# Predicted interface determinants of a three-helix-face minibinder against a *Streptomyces* peptidase inhibitor

An isoleucine on a loop is the most distinctive feature of this target site, because side chains from two helices of the starting binder converge on it. The target is a peptidase inhibitor from *Streptomyces*, and the binder is a 66-residue minibinder. Every structure and every binding effect described here was computed; none was measured.

Target sequence: MNIRSNVRQRLALTAAAAAAAGGLALAPAAGAFAAPAPTQHGSVTLQRAPGNCPRGYLCVYPKPNYKGTPKKVAGNNRDLRRYGGAFSHPWSAFNNGTRCNVTVYERPNYRGGHAKLNRGTGWTYIGGNIMTIYSNKWC

Starting design: QNEELFQEAIGIVKSNPTMSSRTKRRPAKNFPGDLKLSVIFVEQVLDLDEDQRKLLEKIKEEIKKQ

## The starting interface

The central isoleucine is the target's I130. In the starting model, binder residues T23, N30 and F31 on helix 2 and F41 on helix 3 all rested against it. F41 also reached the target's I126, and L37 covered Y125.

Polar contacts framed this nonpolar patch. The binder's T18 paired backbone to backbone with H114 on a target strand, S20 and T23 hydrogen-bonded to E106, and T23 also bonded to the backbone of I130. At the other end, Q44 held W123 and T124, with V45 beside it on W123. Each trial below was compared with the best design so far, called the working design.

## Helix 2 and the strand at H114

Trial 1 made the single substitution P27->V, on helix 2. The new design is predicted to bind much more tightly, and it became the working design. P27 had made no steady contact with the target, and V27 touched I130 only lightly. The larger changes came from a shift in the pose: T18 gained a side-chain hydrogen bond to the backbone of H114, M19 settled on A115, and R26 reached I130. T18 lost its contact with A115, and S20 lost its backbone hydrogen bond to E106. Since V27 itself added so little, the improvement probably came mainly through the shifted pose.

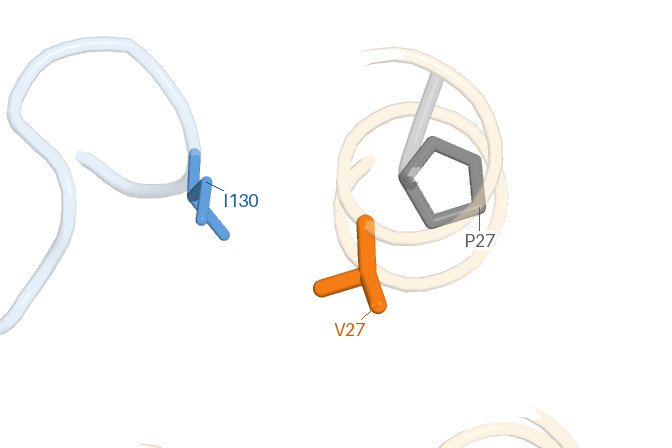
Close-up of P27->V, with the old side chain in gray, the new one in orange and the target's I130 in blue. Only one of the repeated predictions is pictured each time, with dashes for its possible hydrogen bonds; the description keeps to bonds found in a majority of the models.

Trial 2 tested T18->L in the loop before helix 2. The substitution is predicted to weaken binding greatly, so the working design was kept. T18 had held H114 through a backbone pairing, a side-chain hydrogen bond and direct contact. L18 instead lay against V104, H114 and M131. The pose moved: P17 took over a backbone pairing with H114, S20 regained its backbone bond to E106, and I40 met Y125, but M19 left A115, and F31 and F41 both left I130. Leucine is bulkier than threonine and has no hydroxyl group, which may explain why the old arrangement was not kept.

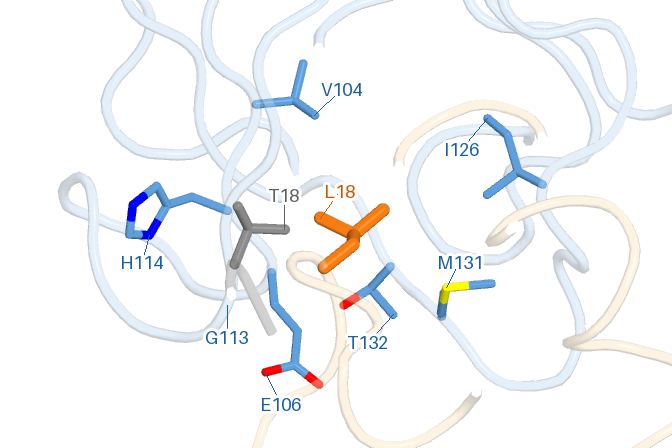
Close-up of T18->L, with the old binder laid onto the new pose and the target's V104, E106, G113, H114, I126, M131 and T132 drawn.

## The loop facing E106 and A115

Trial 3 combined M19->Y + R53->N. Predicted binding was much weaker, and the pair was not carried forward. M19 had rested on A115, while R53, on helix 4, had no steady contact. With both changes the model gave no reliable placement of the binder, so no new contacts can be described. Tyrosine's larger, more polar side chain may have suited the space beside A115 poorly, though the pair does not isolate its effect.

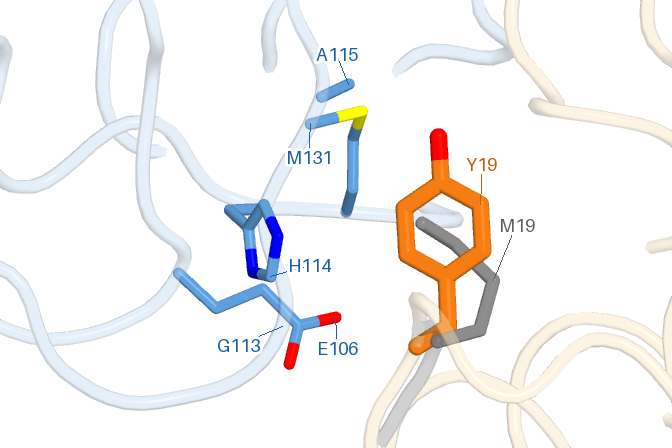
Close-up of M19->Y, with the target's E106, G113, H114, A115 and M131 drawn.

Trial 4 brought together S20->D + L37->E + E43->D + D47->A. The modelled interface deteriorated sharply, and the working design stayed in place. S20 had hydrogen-bonded to E106, L37 had covered Y125, D47 had met K116 only slightly, and E43 had touched nothing steadily. The binder's position could not be predicted reliably after the changes. One plausible factor is charge, since D20 would bring a second negative group towards E106, but four substitutions share the result.

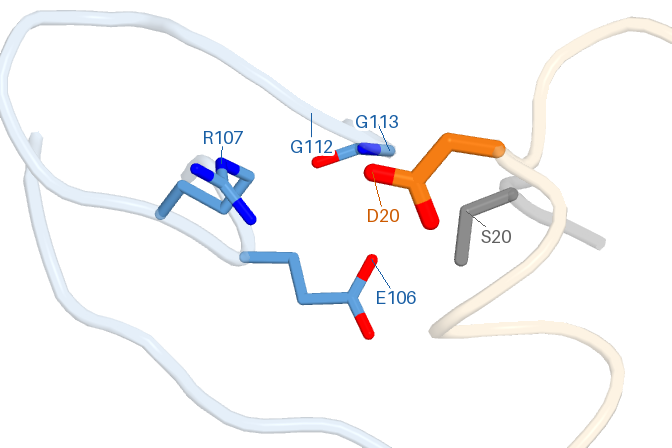
Close-up of S20->D, with the variant laid onto the earlier design's pose and the target's E106, R107, G112 and G113 drawn.

Trial 5 paired S20->Y + L37->M. It is predicted to impair binding severely, leaving the working design unchanged. The contacts at stake were again the S20 hydrogen bond to E106 and the L37 contact with Y125, and again no dependable pose emerged. Tyrosine is far larger than serine, whereas methionine remains nonpolar like leucine, so position 20 is the likelier source of trouble, without being proven so.

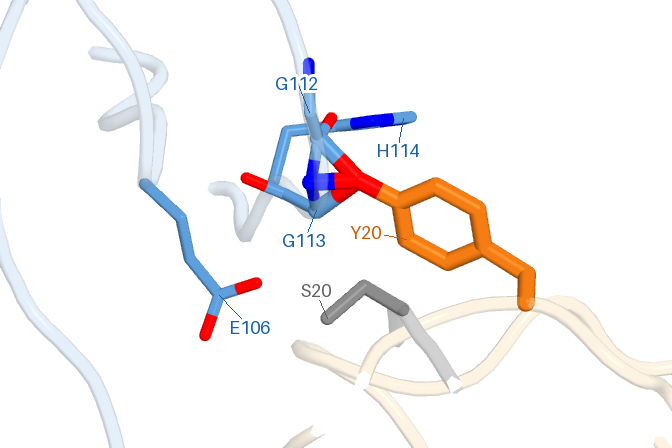
Close-up of S20->Y, with the target's E106, G112, G113 and H114 drawn.

Trial 6 joined M19->L + D49->S. The pair is predicted to improve binding, and both substitutions entered the working design. M19 had rested on A115; L19 made only light contact with E106, G113 and H114. Position 49, in a loop far along the binder chain, had no steady contact before or after. These contacts do not explain the gain, and neither substitution can be credited alone.

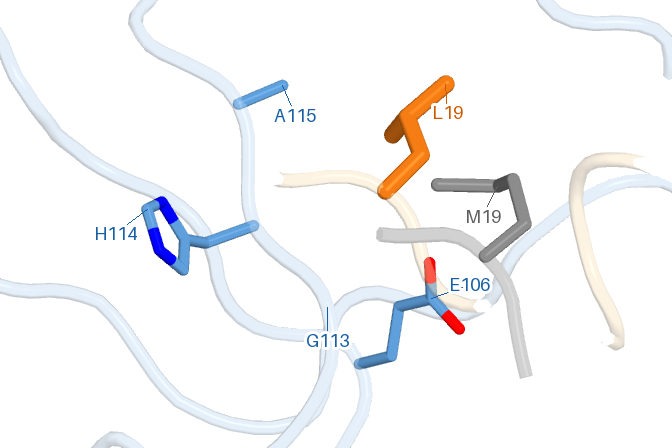
Close-up of M19->L, with the target's E106, G113, H114 and A115 drawn.

## The helix 2 and helix 3 faces around I130

Trial 7 changed one residue, T23->P, on helix 2. The variant is predicted to bind far more weakly and was set aside. T23 had made two side-chain hydrogen bonds, one to E106 and one to the backbone of I130, while also resting on I130. P23 still lay against E106 and I130, but both hydrogen bonds were gone and the pose shifted. Proline has no hydroxyl group to replace them, which probably accounts for much of the loss.

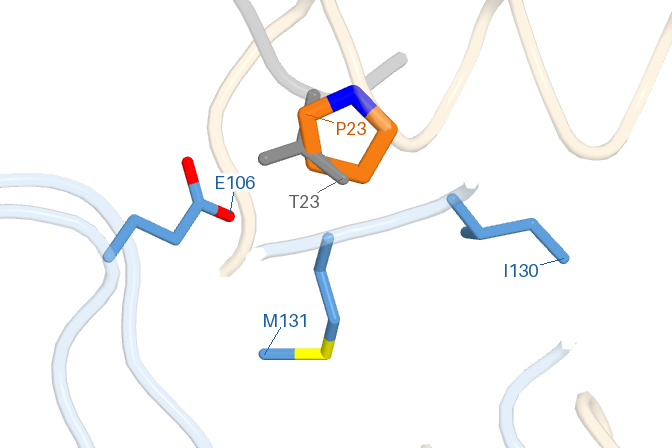
Close-up of T23->P, with the target's E106, I130 and M131 drawn.

Trial 8 combined L19->I + F41->H + E50->A + D51->E. Binding is predicted to be weaker, so the working design did not change. F41 had covered I126 and I130; H41 kept I126, adding a hydrogen bond to its backbone, but lost I130. I19 touched only H114, and lightly, while positions 50 and 51 made no steady contact. In the shifted pose N30 moved from I130 to N129, and Y125 was met by P32 instead of F31. Histidine is smaller and more polar than phenylalanine, so it may serve the nonpolar I130 less well, although the effect is not isolated.

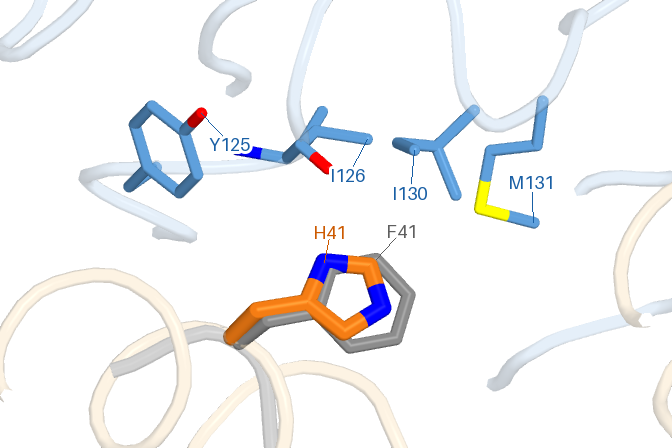
Close-up of F41->H, with the target's Y125, I126, I130 and M131 drawn.

Trial 9 introduced T18->S + V27->I + S49->D + Q52->E. The set is predicted to weaken binding, and none of it was kept. S18 retained the backbone pairing and the contact with H114 but not the side-chain hydrogen bond. I27 stayed on I130, as V27 had. D49 and E52 formed new salt bridges with the target's R8 and R4, while T23 lost its contact with I130. The added charge pairs evidently did not offset the other changes in the model, but which change cost most is unclear.

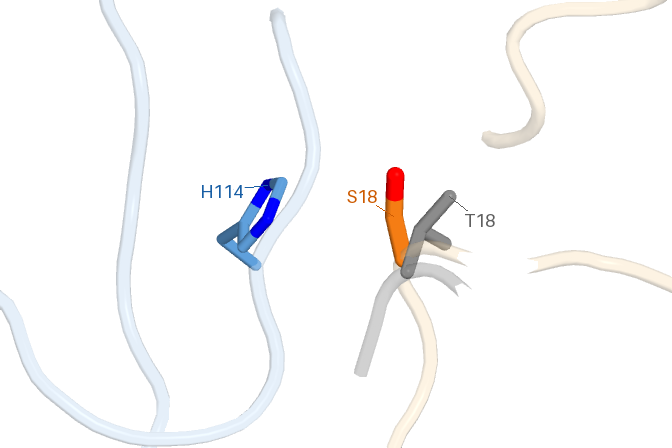
Close-up of T18->S, with the target's H114 drawn.

Trial 10 grouped F31->L + L48->A + E50->R + R53->Q. The modelled interface became much worse, and the working design was retained. L31 still met Y125 and I130, the same two residues as F31. Positions 48 and 50 had no steady contact in either model, and R53 lost only a slight touch on S43. Leucine lacks phenylalanine's aromatic ring, which may make it a poorer partner for Y125, but the contacts alone do not explain so large a drop.

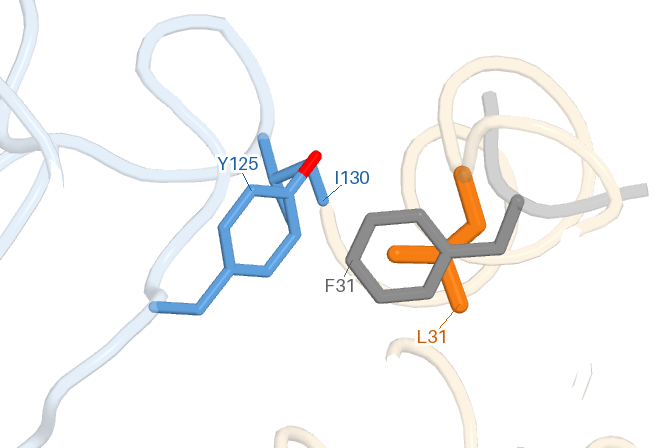
Close-up of F31->L, with the old binder laid onto the new pose and the target's Y125 and I130 drawn.

Trial 11 combined P17->I + F41->G + V45->D + D51->V. Predicted binding fell steeply, and the variant was dropped. F41 had covered I126 and I130, and V45 had rested on W123; P17 and D51 had made no steady contact. No trustworthy pose was obtained. Glycine offers no side chain to cover the isoleucines, and aspartate puts a charge where a nonpolar group had met tryptophan. Either could have contributed.

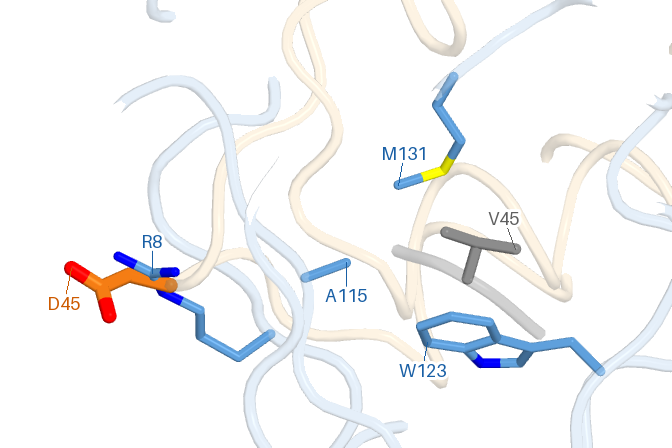
Close-up of V45->D, with the variant laid onto the earlier design's pose and the target's R8, A115, W123 and M131 drawn.

## The contacts with H114 and Y125

Trial 12 joined T18->S + R26->K + L37->N + S38->L. Together they are predicted to strengthen binding, and all four passed into the working design. S18 kept the backbone pairing with H114 and its hydrogen bond now went to the H114 side chain instead of the backbone. K26 stayed on I130 and N37 on Y125, while position 38 had no steady contact before or after. The pose shifted too. The new bond to H114 may have helped, but T18->S had also appeared in the weaker set of trial 9, so its own effect remains open.

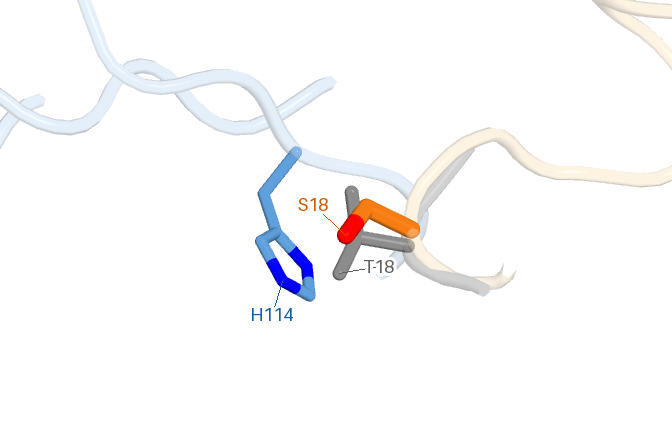
Close-up of T18->S, with the target's H114 drawn.

Trial 13 made the single substitution S18->E. Predicted binding was about the same, so the working design stayed as it was. E18 kept the backbone pairing and the contact with H114 but lost the side-chain hydrogen bond, and the pose shifted. The near-unchanged result suggests that this one side-chain bond is not essential while the backbone pairing persists.

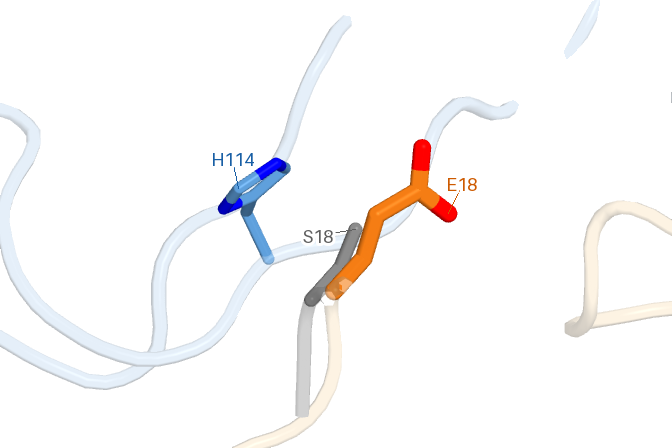
Close-up of S18->E, with the target's H114 drawn.

## From I130 across to W123

Trial 14 paired V27->F + F41->L. The pair is predicted to bind much more weakly and was not adopted. F27 met I130 more fully than V27 had, but L41 kept only I126. Around them, T23 lost both its hydrogen bond to the I130 backbone and its contact with that side chain, turning to M131 instead, and N30 left I130 as well. The larger ring at position 27 may have crowded its neighbors, though the smaller side chain at 41 could equally be responsible.

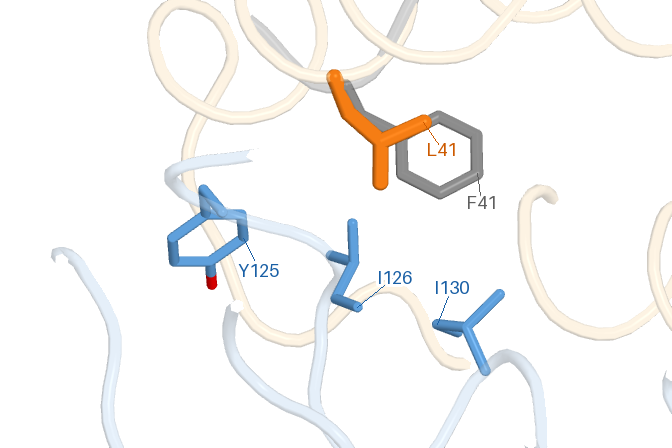
Close-up of F41->L, with the target's Y125, I126 and I130 drawn.

Trial 15 tested Q44->M alone, on helix 3. It is predicted to weaken binding, and the glutamine was kept. M44 preserved the backbone hydrogen bond to W123 and the contacts with W123 and T124. What disappeared were the two side-chain hydrogen bonds to T124, one of them to its backbone, along with T23's bond to the I130 backbone. Methionine is similar in length but lacks glutamine's polar amide, the likely reason for the loss at T124.

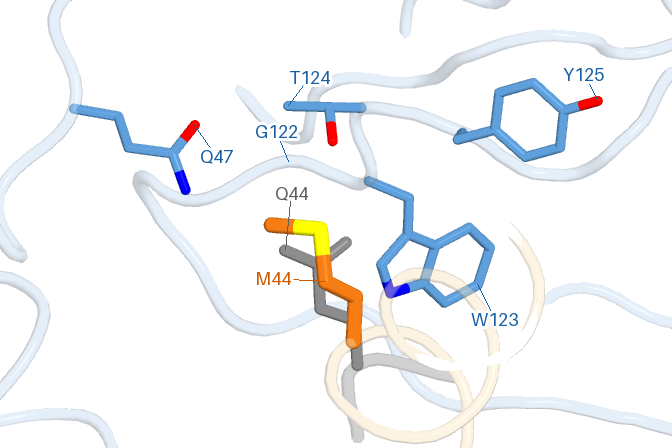
Close-up of Q44->M, with the target's Q47, G122, W123, T124 and Y125 drawn.

Trial 16 tested I40->E, also on helix 3. This one change is predicted to impair binding greatly, so I40 remained. I40 had touched T124 and Y125 only lightly, whereas E40 hydrogen-bonded to T124 and rested on Y125. Q44, however, lost its contact with T124. A negative charge in place of a nonpolar side chain may carry a cost that the new hydrogen bond does not repay.

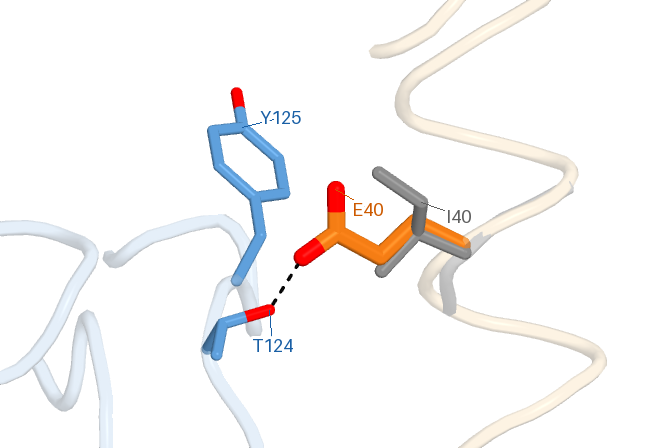
Close-up of I40->E, with the old binder laid onto the new pose and the target's T124 and Y125 drawn.

Trial 17 combined N30->R + F31->Y. Binding is predicted to be weaker, and the working design held. R30 stayed on I130 and added a hydrogen bond to the backbone of G127. Y31 stayed on Y125 and I130 and gained one to the backbone of I126. The listed contacts therefore only increased, and they do not explain the loss; the added polarity may have been costly beside these nonpolar residues.

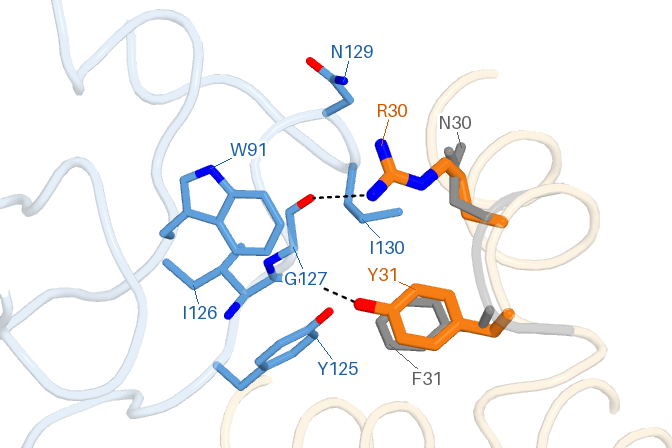
Close-up of N30->R + F31->Y, with the target's W91, Y125, I126, G127, N129 and I130 drawn.

Trial 18 combined N30->F + F41->M. It is predicted to weaken binding severely, and the working design was kept. Neither F30 nor M41 made steady contact with the target, so the coverage of I126 and I130 by these positions vanished. T23 also lost its hydrogen bond to the I130 backbone as the pose moved. Both new side chains are nonpolar, so the result suggests that fit matters here as well as greasiness.

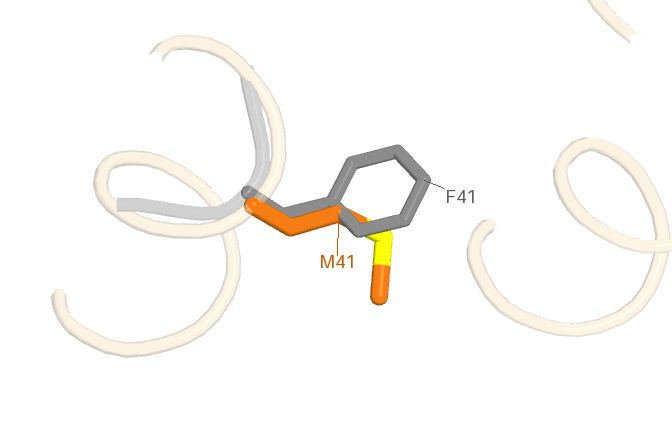
Close-up of F41->M, with the old binder laid onto the new pose and no target residue close enough to be drawn.

## The best design

The best design was the one reached in trial 12. It carries T18->S + M19->L + R26->K + P27->V + L37->N + S38->L + D49->S relative to the start, and is predicted to bind far more tightly than the starting design.

Final design: QNEELFQEAIGIVKSNPSLSSRTKRKVAKNFPGDLKNLVIFVEQVLDLSEDQRKLLEKIKEEIKKQ

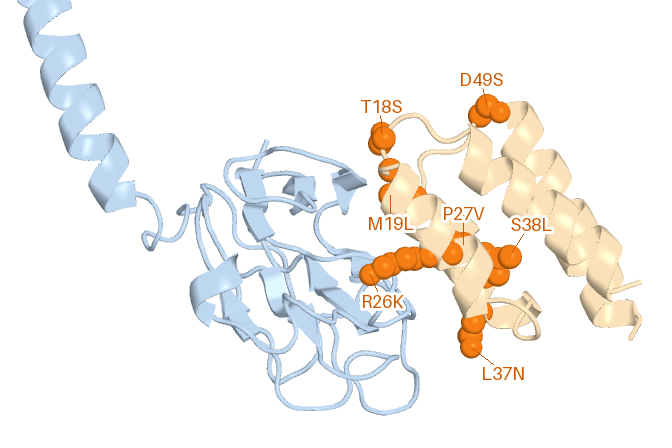
The whole final complex, with the target in pale blue, the binder in pale orange and the side chains that differ from the start as orange spheres.

## What this target wants from a binder

The predictions favor a nonpolar center with polar contacts around it. For I130 and I126, they favor phenylalanine at 41: histidine, glycine, leucine and methionine all appeared in weaker designs, though always with other changes. Phenylalanine at 31 and asparagine at 30 are favored on similarly shared evidence. Valine at 27 clearly improved on proline, while isoleucine and phenylalanine there occurred only in weaker sets.

The polar evidence is firmer where single substitutions were tried. Threonine at 23, bonding to E106 and the I130 backbone, is preferred over proline, and glutamine at 44, bonding to T124, over methionine. Isoleucine at 40 is preferred over glutamate. At 18, the predictions favor a side chain that preserves the backbone pairing with H114; serine and glutamate were nearly equivalent, and leucine was much worse than threonine.

Other positions call for more caution. A small serine at 20 suits E106 in the best model, and the sets containing aspartate or tyrosine there fared badly. Valine at 45 fits W123, with aspartate seen only in a failing combination. Position 37 accepted asparagine against Y125 within an improved set, so a nonpolar residue is not strictly required there. Overall, the predictions advise against disturbing the side chains around I130, placing negative charge near E106 or at position 40, and counting on extra hydrogen bonds or salt bridges to make up for a poorer fit.